# Tracing substitutions in a minibinder against UbiX

The target is UbiX, a bacterial flavin prenyltransferase. The starting design is a helical minibinder of 63 residues, and the predictions give it no definite resting place on the target. Every statement about binding here derives from computed structures, with nothing measured experimentally.

Target sequence: MATTVKRIVLGISGASGAILAVTMLKAMRARPDWSVHLVVSEGAERTVRHELDLGLDELAELADTAHPIGDIGASIASGTFRTEGMVVMPCSMKTLAGVTHGFSNNLLLRAADVTLKERRKLVLVTRETPLSGIHLQNMAAMAGFGAVILPPMLTYYNHPRNMQDQNNHIVGKVLSEFGLEMPEFRRWGSPGQQAPYEPPPRTTNEPKQPTTPENQSRGATHELQ

Starting design: SDEEEEEALAEFMALLEDFFADDSDDEADERALQEFFRIAEENPDLTAAEMYSIFEELLEKYS

Predicted structure:
Amino acid sequence: MATTVKRIVLGISGASGAILAVTMLKAMRARPDWSVHLVVSEGAERTVRHELDLGLDELAELADTAHPIGDIGASIASGTFRTEGMVVMPCSMKTLAGVTHGFSNNLLLRAADVTLKERRKLVLVTRETPLSGIHLQNMAAMAGFGAVILPPMLTYYNHPRNMQDQNNHIVGKVLSEFGLEMPEFRRWGSPGQQAPYEPPPRTTNEPKQPTTPENQSRGATHELQ
Amino acid sequence: SDEEEEEALAEFMALLEDFFADDSDDEADERALQEFFRIAEENPDLTAAEMYSIFEELLEKYS
């Protein structure tokens, strides 16, 4: 059986919240049936370095394909390159304005424009507080064009114990827009502090659980994926 | 006049290109952009040269 790899574009723009993008990249490594195409704005390079002490090369290693922000000829700039959609996370108010008004002068903005015109799902994780009237007008306009406006709201009903639980919840809502779920958390920590989660290989025709003794000792009956 | 309008549009697009190249949120840039959109909405007949001049002045004003 031919296996069709599904593609998602992740754009990282210059707003606070770079950890959300890294959280999604790590979660998507549990999905070998998906390919993540990363584009990082110039502002996001500084934010990722500042907030997470990561360089662009390190960030690119978490994605399946990384495209330079200036490469307007990249695959994701063309509507004929099929994707399931795009996430801009975090989405700065400047990037929101650019998408709203149809500017496509860099790859991130171009990919968002392609996503809209091809009627694919565009999720904007808009990060700013407080919001101005112009911010709200741009969000309303984008919602009217069919984009999903998904501010990274804190939640408490889900009993978060730490910031990573909040990050996982927010990214979980983003992934649910594409029919995906967050993988079971085991050794996720702050950047640079713990070994990253390594999901089990996913094969359709091979043994489902490579680990013969099922020692799920640490806190969950949930399966790893 | 057509040549002048094409040149003005190119200059305005270049200004926008530079502005959006660094998409980090910045309070000064935010104020300039908010005011620009308000003026543009109130004045739908602005030429490219007028938009360039207005946006450049706003960027300077809030810098």
């Amino acid at each position: 059986m031919a296996t069709t790899v599904k593609r998602i574009v992740l754009g990282i723009s210059g707003a606070s919240g770079a950890i959300l993008a890294v959280t999604m990249l790590k979660a998507m490594r549990a999905r070998p049936d998906w390919s993540v195409h990363l584009v990082v704005s110039e502002g996001a390079e500084r934010t990722v370095r500042h907030e997470l002490d990561l360089g662009l090369d390190e960030l690119a290693e978490l994605a399946d394909t990384a495209h330079p922000i200036g490469d307007i000829g990249a695959s994701i700039a063309s509507g004929t390159f099929r994707t399931e959609g795009m996430v801009v996370m975090p989405c700065s108010m400047k990037t929101l304005a650019g998408v709203t008004h149809g500017f496509s002068n860099n790859l991130l903005l171009r990919a968002a424009d392609v996503t809209l015109k091809e009627r694919r799902k565009l999720v904007l994780v808009t990060r700013e507080t407080p919001l101005s009237g112009i911010h709200l007008q741009n969000m309303a306009a984008m919602a009217g064009f069919g984009a999903v406006i998904l501010p990274p709201m804190l939640t408490y009903y889900n009993h978060p114990r730490n910031m990573q639980d909040q990050n996982n919840h927010i990214v979980g809502k983003v992934l649910s827009e594409f029919g995906l779920e967050m993988p079971e958390f085991r050794r996720w920590g702050s950047p640079g502090q713990q070994a990253p989660y390594e999901p089990p290989p996913r094969t359709t025709n091979e043994p489902k659980q490579p680990t013969t003794p099922e020692n799920q000792s640490r806190g969950a009956t949930h399966e790893l994926q | 006049s057509d040549e002048e309008e094409e040149e003005a549009l190119a200059e305005f697009m270049a200004l926008l290109e530079d502005f959006f190249a660094d998409d980090s949120d910045d309070e000064a840039d935010e104020r300039a952009l908010q005011e620009f959109f308000r003026i543009a909405e109130e004045n739908p007949d602005l030429t490219a040269a007028e938009m360039y001049s207005i946006f450049e002045e706003l960027l300077e004003k809030y810098s």

Each variant is made from, and compared with, the best design so far, called the parent sequence.

## L16F/F19V/F20Y

The L16F/F19V/F20Y variant is expected to hurt binding. In the binder's first helix, it enlarges one hydrophobic side chain, shrinks another and adds a hydroxyl to a third. Neither design docks reliably, so contacts cannot explain the difference.

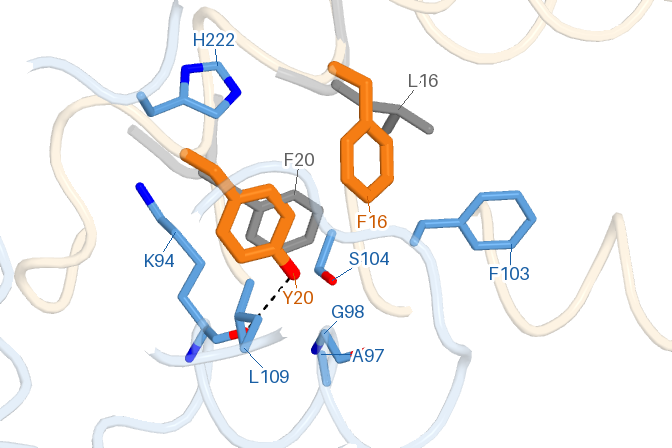
F20Y and L16F near target Lys94, Phe103 and Leu109, with old side chains in gray, new ones in orange and target residues in blue. In every panel, a dashed line is a polar contact in that particular model; some don't hold up in repeat predictions, and the text doesn't count them.

## F19R/E30H/Q34S

Together, F19R/E30H/Q34S are expected to hurt. The first helix trades an aromatic ring for a positive charge, while the second loses an acid and an amide. The binder's placement stays uncertain, and no single substitution can be blamed.

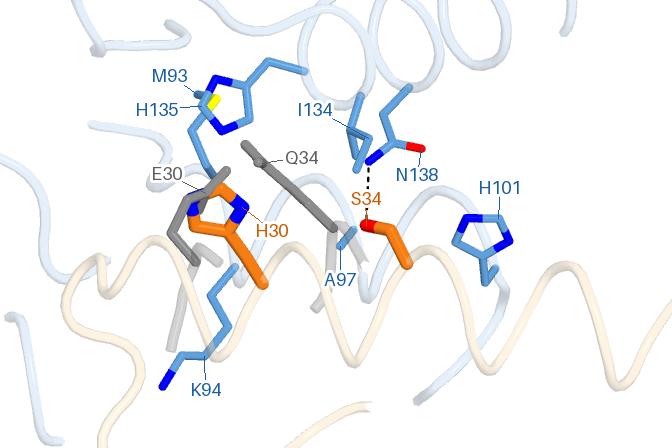
E30H and Q34S beside target Met93, His101, Ile134 and Asn138.

## D22E

D22E is expected to hurt binding. It keeps the negative charge in the loop between the first two helices but extends the side chain by one methylene. Without a dependable pose, the reason remains open.

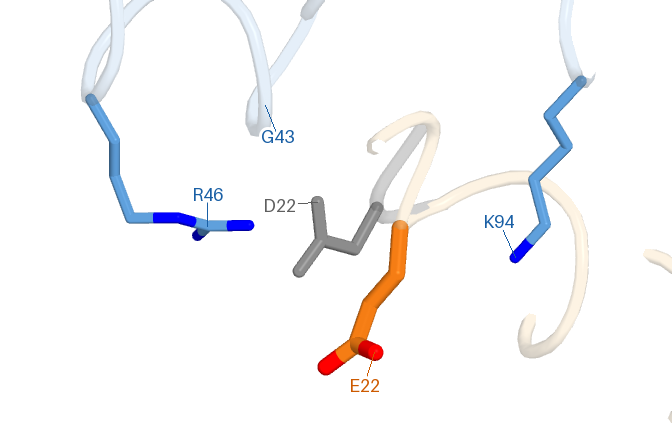
D22E with target Gly43, Arg46 and Lys94.

## D25N

The D25N substitution is expected to help, and this variant becomes the parent sequence. The binder now adopts a defined pose, in which its loop residue Asn25 rests against target Ser92 and Met93 and hydrogen bonds to the backbone of target Met93 and Arg127.

Asparagine is about the size of aspartate, but it is neutral and its side chain can donate hydrogen bonds. That probably suits a site offering backbone partners, with the acidic target Glu128 nearby.

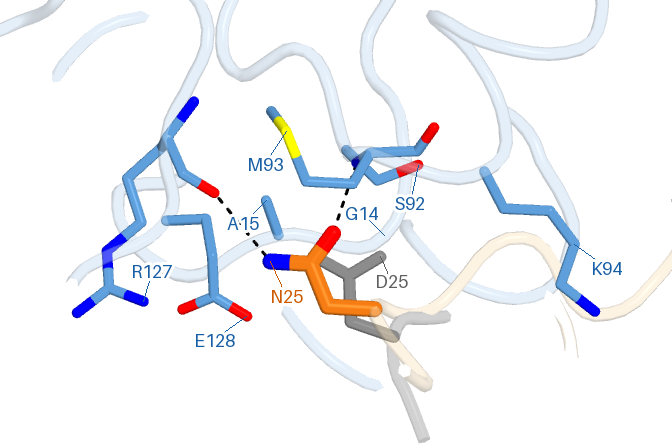
D25N among target Ser92, Met93, Arg127 and Glu128.

## N25I

N25I is expected to hurt greatly. The binder no longer has a reliable placement. Isoleucine's branched hydrocarbon cannot reproduce the hydrogen bonds from binder Asn25 to the target backbone, which suggests that this position needs polar recognition as well as packing.

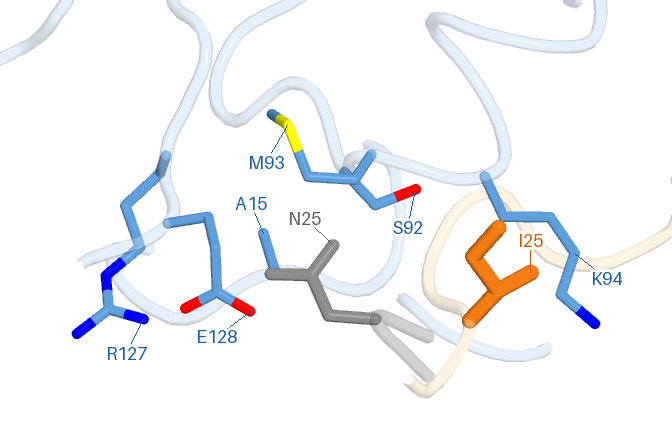
N25I, overlaid on the parent's pose, near target Ser92, Met93 and Arg127.

## E17H/F20H/N25F

Combining E17H/F20H/N25F is expected to hurt severely, and the defined pose disappears. In the parent sequence, Glu17 only grazes target Asn105, whereas Phe20 lies against target Lys94, Gly98, Phe103 and Leu109. A more polar histidine may fit that largely nonpolar patch poorly, and phenylalanine at binder position 25 lacks the hydrogen-bonding amide. This variant cannot separate the effects.

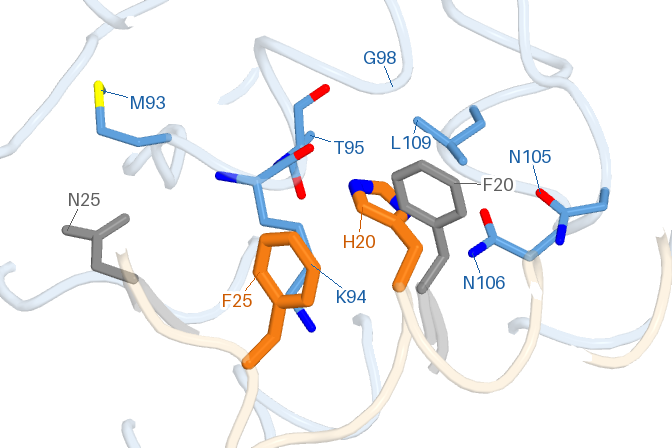
F20H and N25F, overlaid on the parent's pose, with target Met93, Lys94, Gly98 and Leu109.

## F19W

On its own, F19W is expected to hurt substantially. Binder Phe19 leans on target Lys94 and hydrogen bonds to it through the main chain, but with tryptophan no clear pose emerges. The larger ring may not fit while the backbone holds that bond, a reminder that aromatic residues are not always interchangeable.

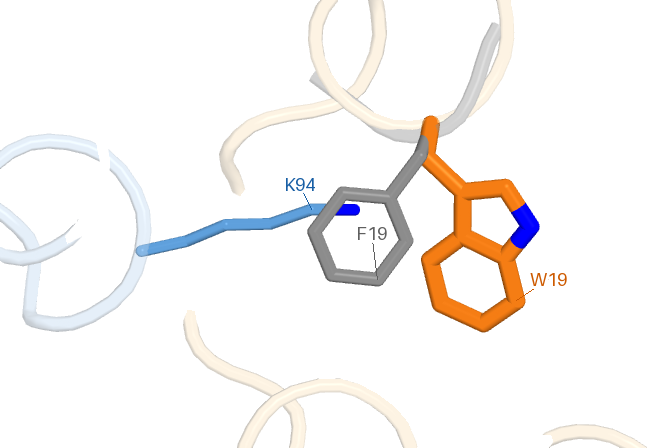
F19W next to target Lys94.

## M13N/S24G/F37S

The M13N/S24G/F37S variant is expected to help, and all three substitutions are carried forward. Binder position 13 has no persistent target contact before or after. Binder Ser24 brushes target Gly14, Gly43, Arg46 and Lys94, and Gly24 makes similarly light contact with target Gly14, Ser92 and Lys94. Binder Ser37 keeps the contact with target His101 but gives up the one Phe37 made with target Phe103.

Elsewhere, binder Phe36 now meets target Phe103, and binder Asn25 packs against target Glu128. Glycine's backbone freedom may let the loop settle more comfortably, although the credit belongs to the set as a whole.

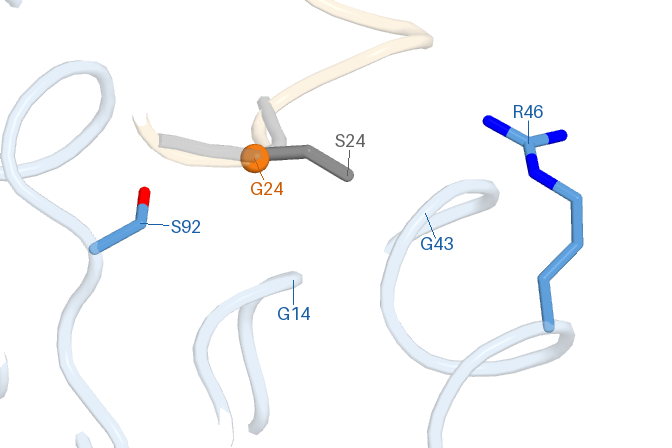
S24G near target Gly14, Gly43, Arg46 and Ser92.

## E17K

E17K is expected to make little difference and is not kept. Both side chains merely skim target Asn105. Tolerance of a full charge reversal suggests that this binder position lies at the rim of the interface.

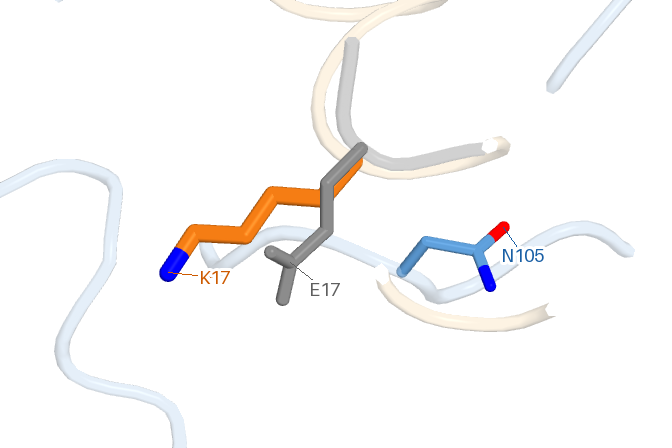
E17K alongside target Asn105.

## E30V

E30V is expected to help greatly, so it joins the parent sequence. In the binder's second helix, Glu30 lies against target Met93 and hydrogen bonds to target His135. Val30 gives up that bond and touches both Met93 and Ile134 of the target. A compact hydrophobic group plausibly suits these nonpolar neighbors better than a carboxylate, which is costly to shield from water.

The changes spread beyond the substituted site. The backbone of binder Gly24 gains hydrogen bonds to target Ser92 and Lys94, and binder Glu27 gains one to target Ser132, while binder Asn25 loses one to target Glu128. Better seating of the loop may therefore be part of the benefit.

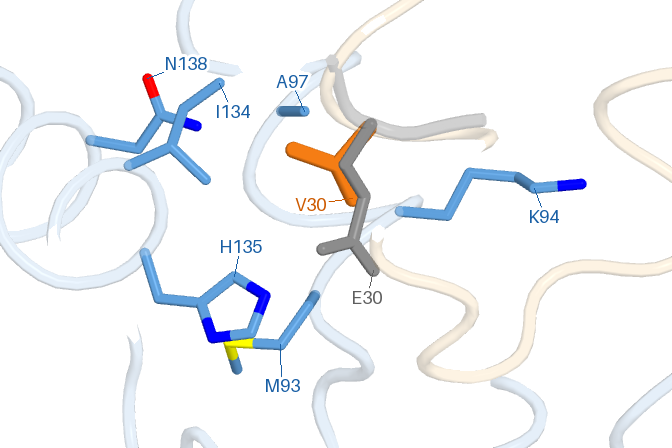
E30V with target Met93, Ile134 and His135.

## Q34N

The Q34N substitution is expected to leave binding about the same, and the parent sequence keeps Gln34. Either amide hydrogen bonds to target His101 and Asn138 and sits against target His101 and Ile134. The site apparently accepts a shorter side chain carrying the same functional group.

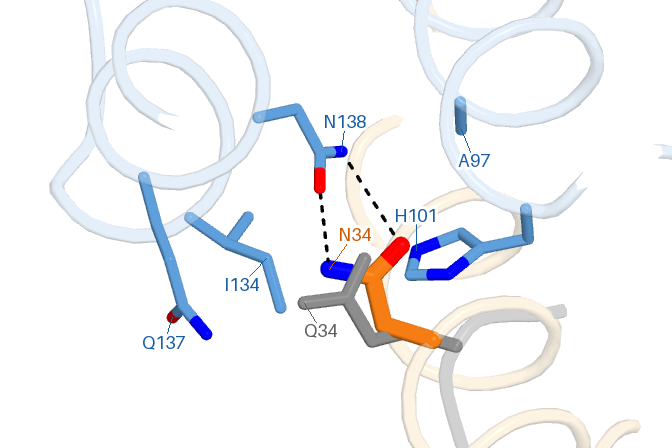
Q34N beside target His101, Ile134 and Asn138.

## D29E/F36L/S37K

As a group, D29E/F36L/S37K are expected to hurt. Binder Glu29 preserves the packing and salt bridge that Asp29 makes with target Lys94. Binder Leu36 loses the contact between Phe36 and target Phe103, while binder Lys37 stays against target His101 and adds a hydrogen bond to its backbone. Removing the ring or lengthening the acid could carry a cost, but this comparison isolates neither.

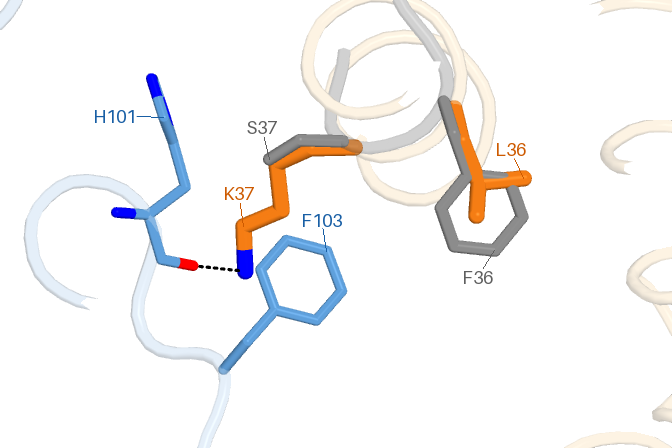
S37K and F36L near target His101 and Phe103.

## S37L

Binding is expected to be hurt by S37L. Binder Leu37 retains serine's contact with target His101 and also reaches target Phe103. However, binder Val30 exchanges its contact with target Ile134 for one with target Lys94. Hydrogen bonds from binder Gly24 to target Ser92 and from binder Glu27 to target Ser132 also vanish. The added packing seems to come at the expense of the fit elsewhere.

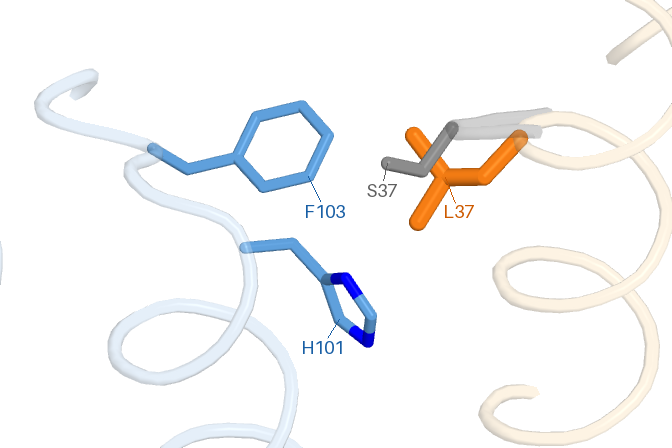
S37L with target His101 and Phe103.

## S37K

Taken alone, S37K is expected neither to help nor to hurt appreciably, and it is not adopted. Lysine keeps the contact with target His101 and adds a hydrogen bond to its backbone, while binder Phe36 loses touch with target Phe103.

A long side chain is thus tolerated here. The setback with D29E/F36L/S37K probably involves the other two substitutions or the combination. The missing contact with target Phe103 cannot fully explain it, since both variants lose that contact.

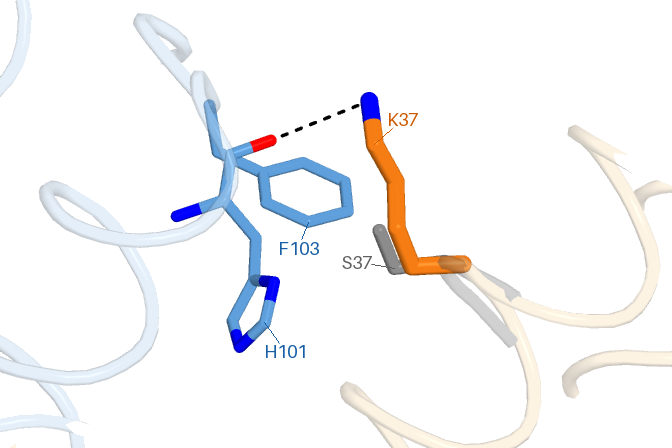
S37K beside target His101 and Phe103.

## F19L/D22Q/D23S

The F19L/D22Q/D23S variant is expected to hurt sharply. In the parent sequence, Phe19 and the backbone of Asp22 engage target Lys94, and Asp22 forms a salt bridge with target Arg46. Binder Asp23 nestles against target Ser13 and hydrogen bonds to target Gly14, Ser41, Ser92 and Thr95 through its side chain or backbone.

None of the replacements holds a lasting contact, and the binder shifts. Its Phe20 leaves target Gly98, Phe103 and Asn105. New contacts from binder Glu17 to target Asn105 and from binder Val30 to target Lys94 do not appear to compensate. Removing both carboxylates plausibly unseats the loop, though F19L may contribute too.

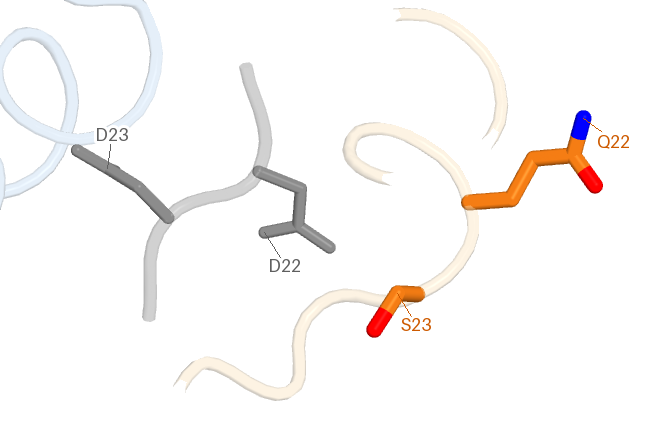
D23S and D22Q, with the parent overlaid on the variant's pose and no target residue near enough to draw.

## The resulting design

The best design overall carries M13N/S24G/D25N/E30V/F37S. It has a confidently modelled interface and is predicted to bind far better than the starting design.

Final sequence: SDEEEEEALAEFNALLEDFFADDGNDEADVRALQEFSRIAEENPDLTAAEMYSIFEELLEKYS

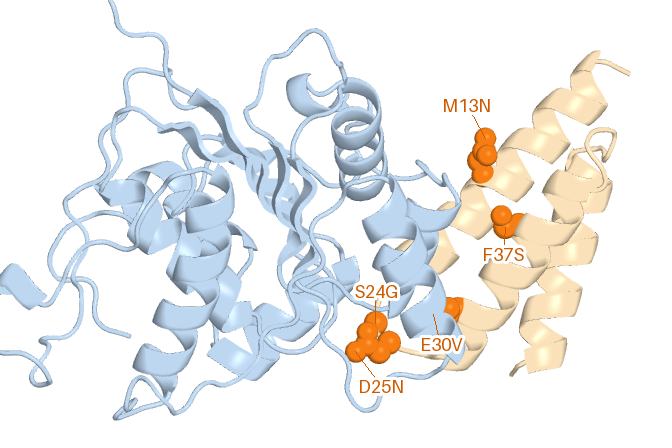
The final complex, with the target in pale blue, the binder in pale orange and side chains that differ from the start as orange spheres.

## What UbiX wants from a binder

The predictions favor a polar loop flanked by helices that supply hydrophobic packing. In the binder's loop, Asp22 pairs with target Arg46, Asp23 sits among target hydroxyl and backbone groups, and Gly24 bonds through its main chain. Position 25 favors asparagine, whose small neutral amide reaches the target backbone, over aspartate or isoleucine.

On the binder's first helix, the favored design has phenylalanine at positions 19 and 20, against target Lys94 and the patch around target Phe103, which binder Leu16 also touches. On the second, it has an acid at 29 for target Lys94, a compact hydrophobe at 30 for target Met93 and Ile134, and an amide of either length at 34 for target His101 and Asn138. Binder position 17 accepts either charge, and 37 accepts serine or lysine.

The predictions argue against tryptophan at binder position 19, a hydrophobe at 25, glutamate at 30 and leucine at 37. They also disfavor replacing binder Phe19, Asp22 and Asp23 together. Any added contact is best judged by whether the loop and both helices stay seated around it.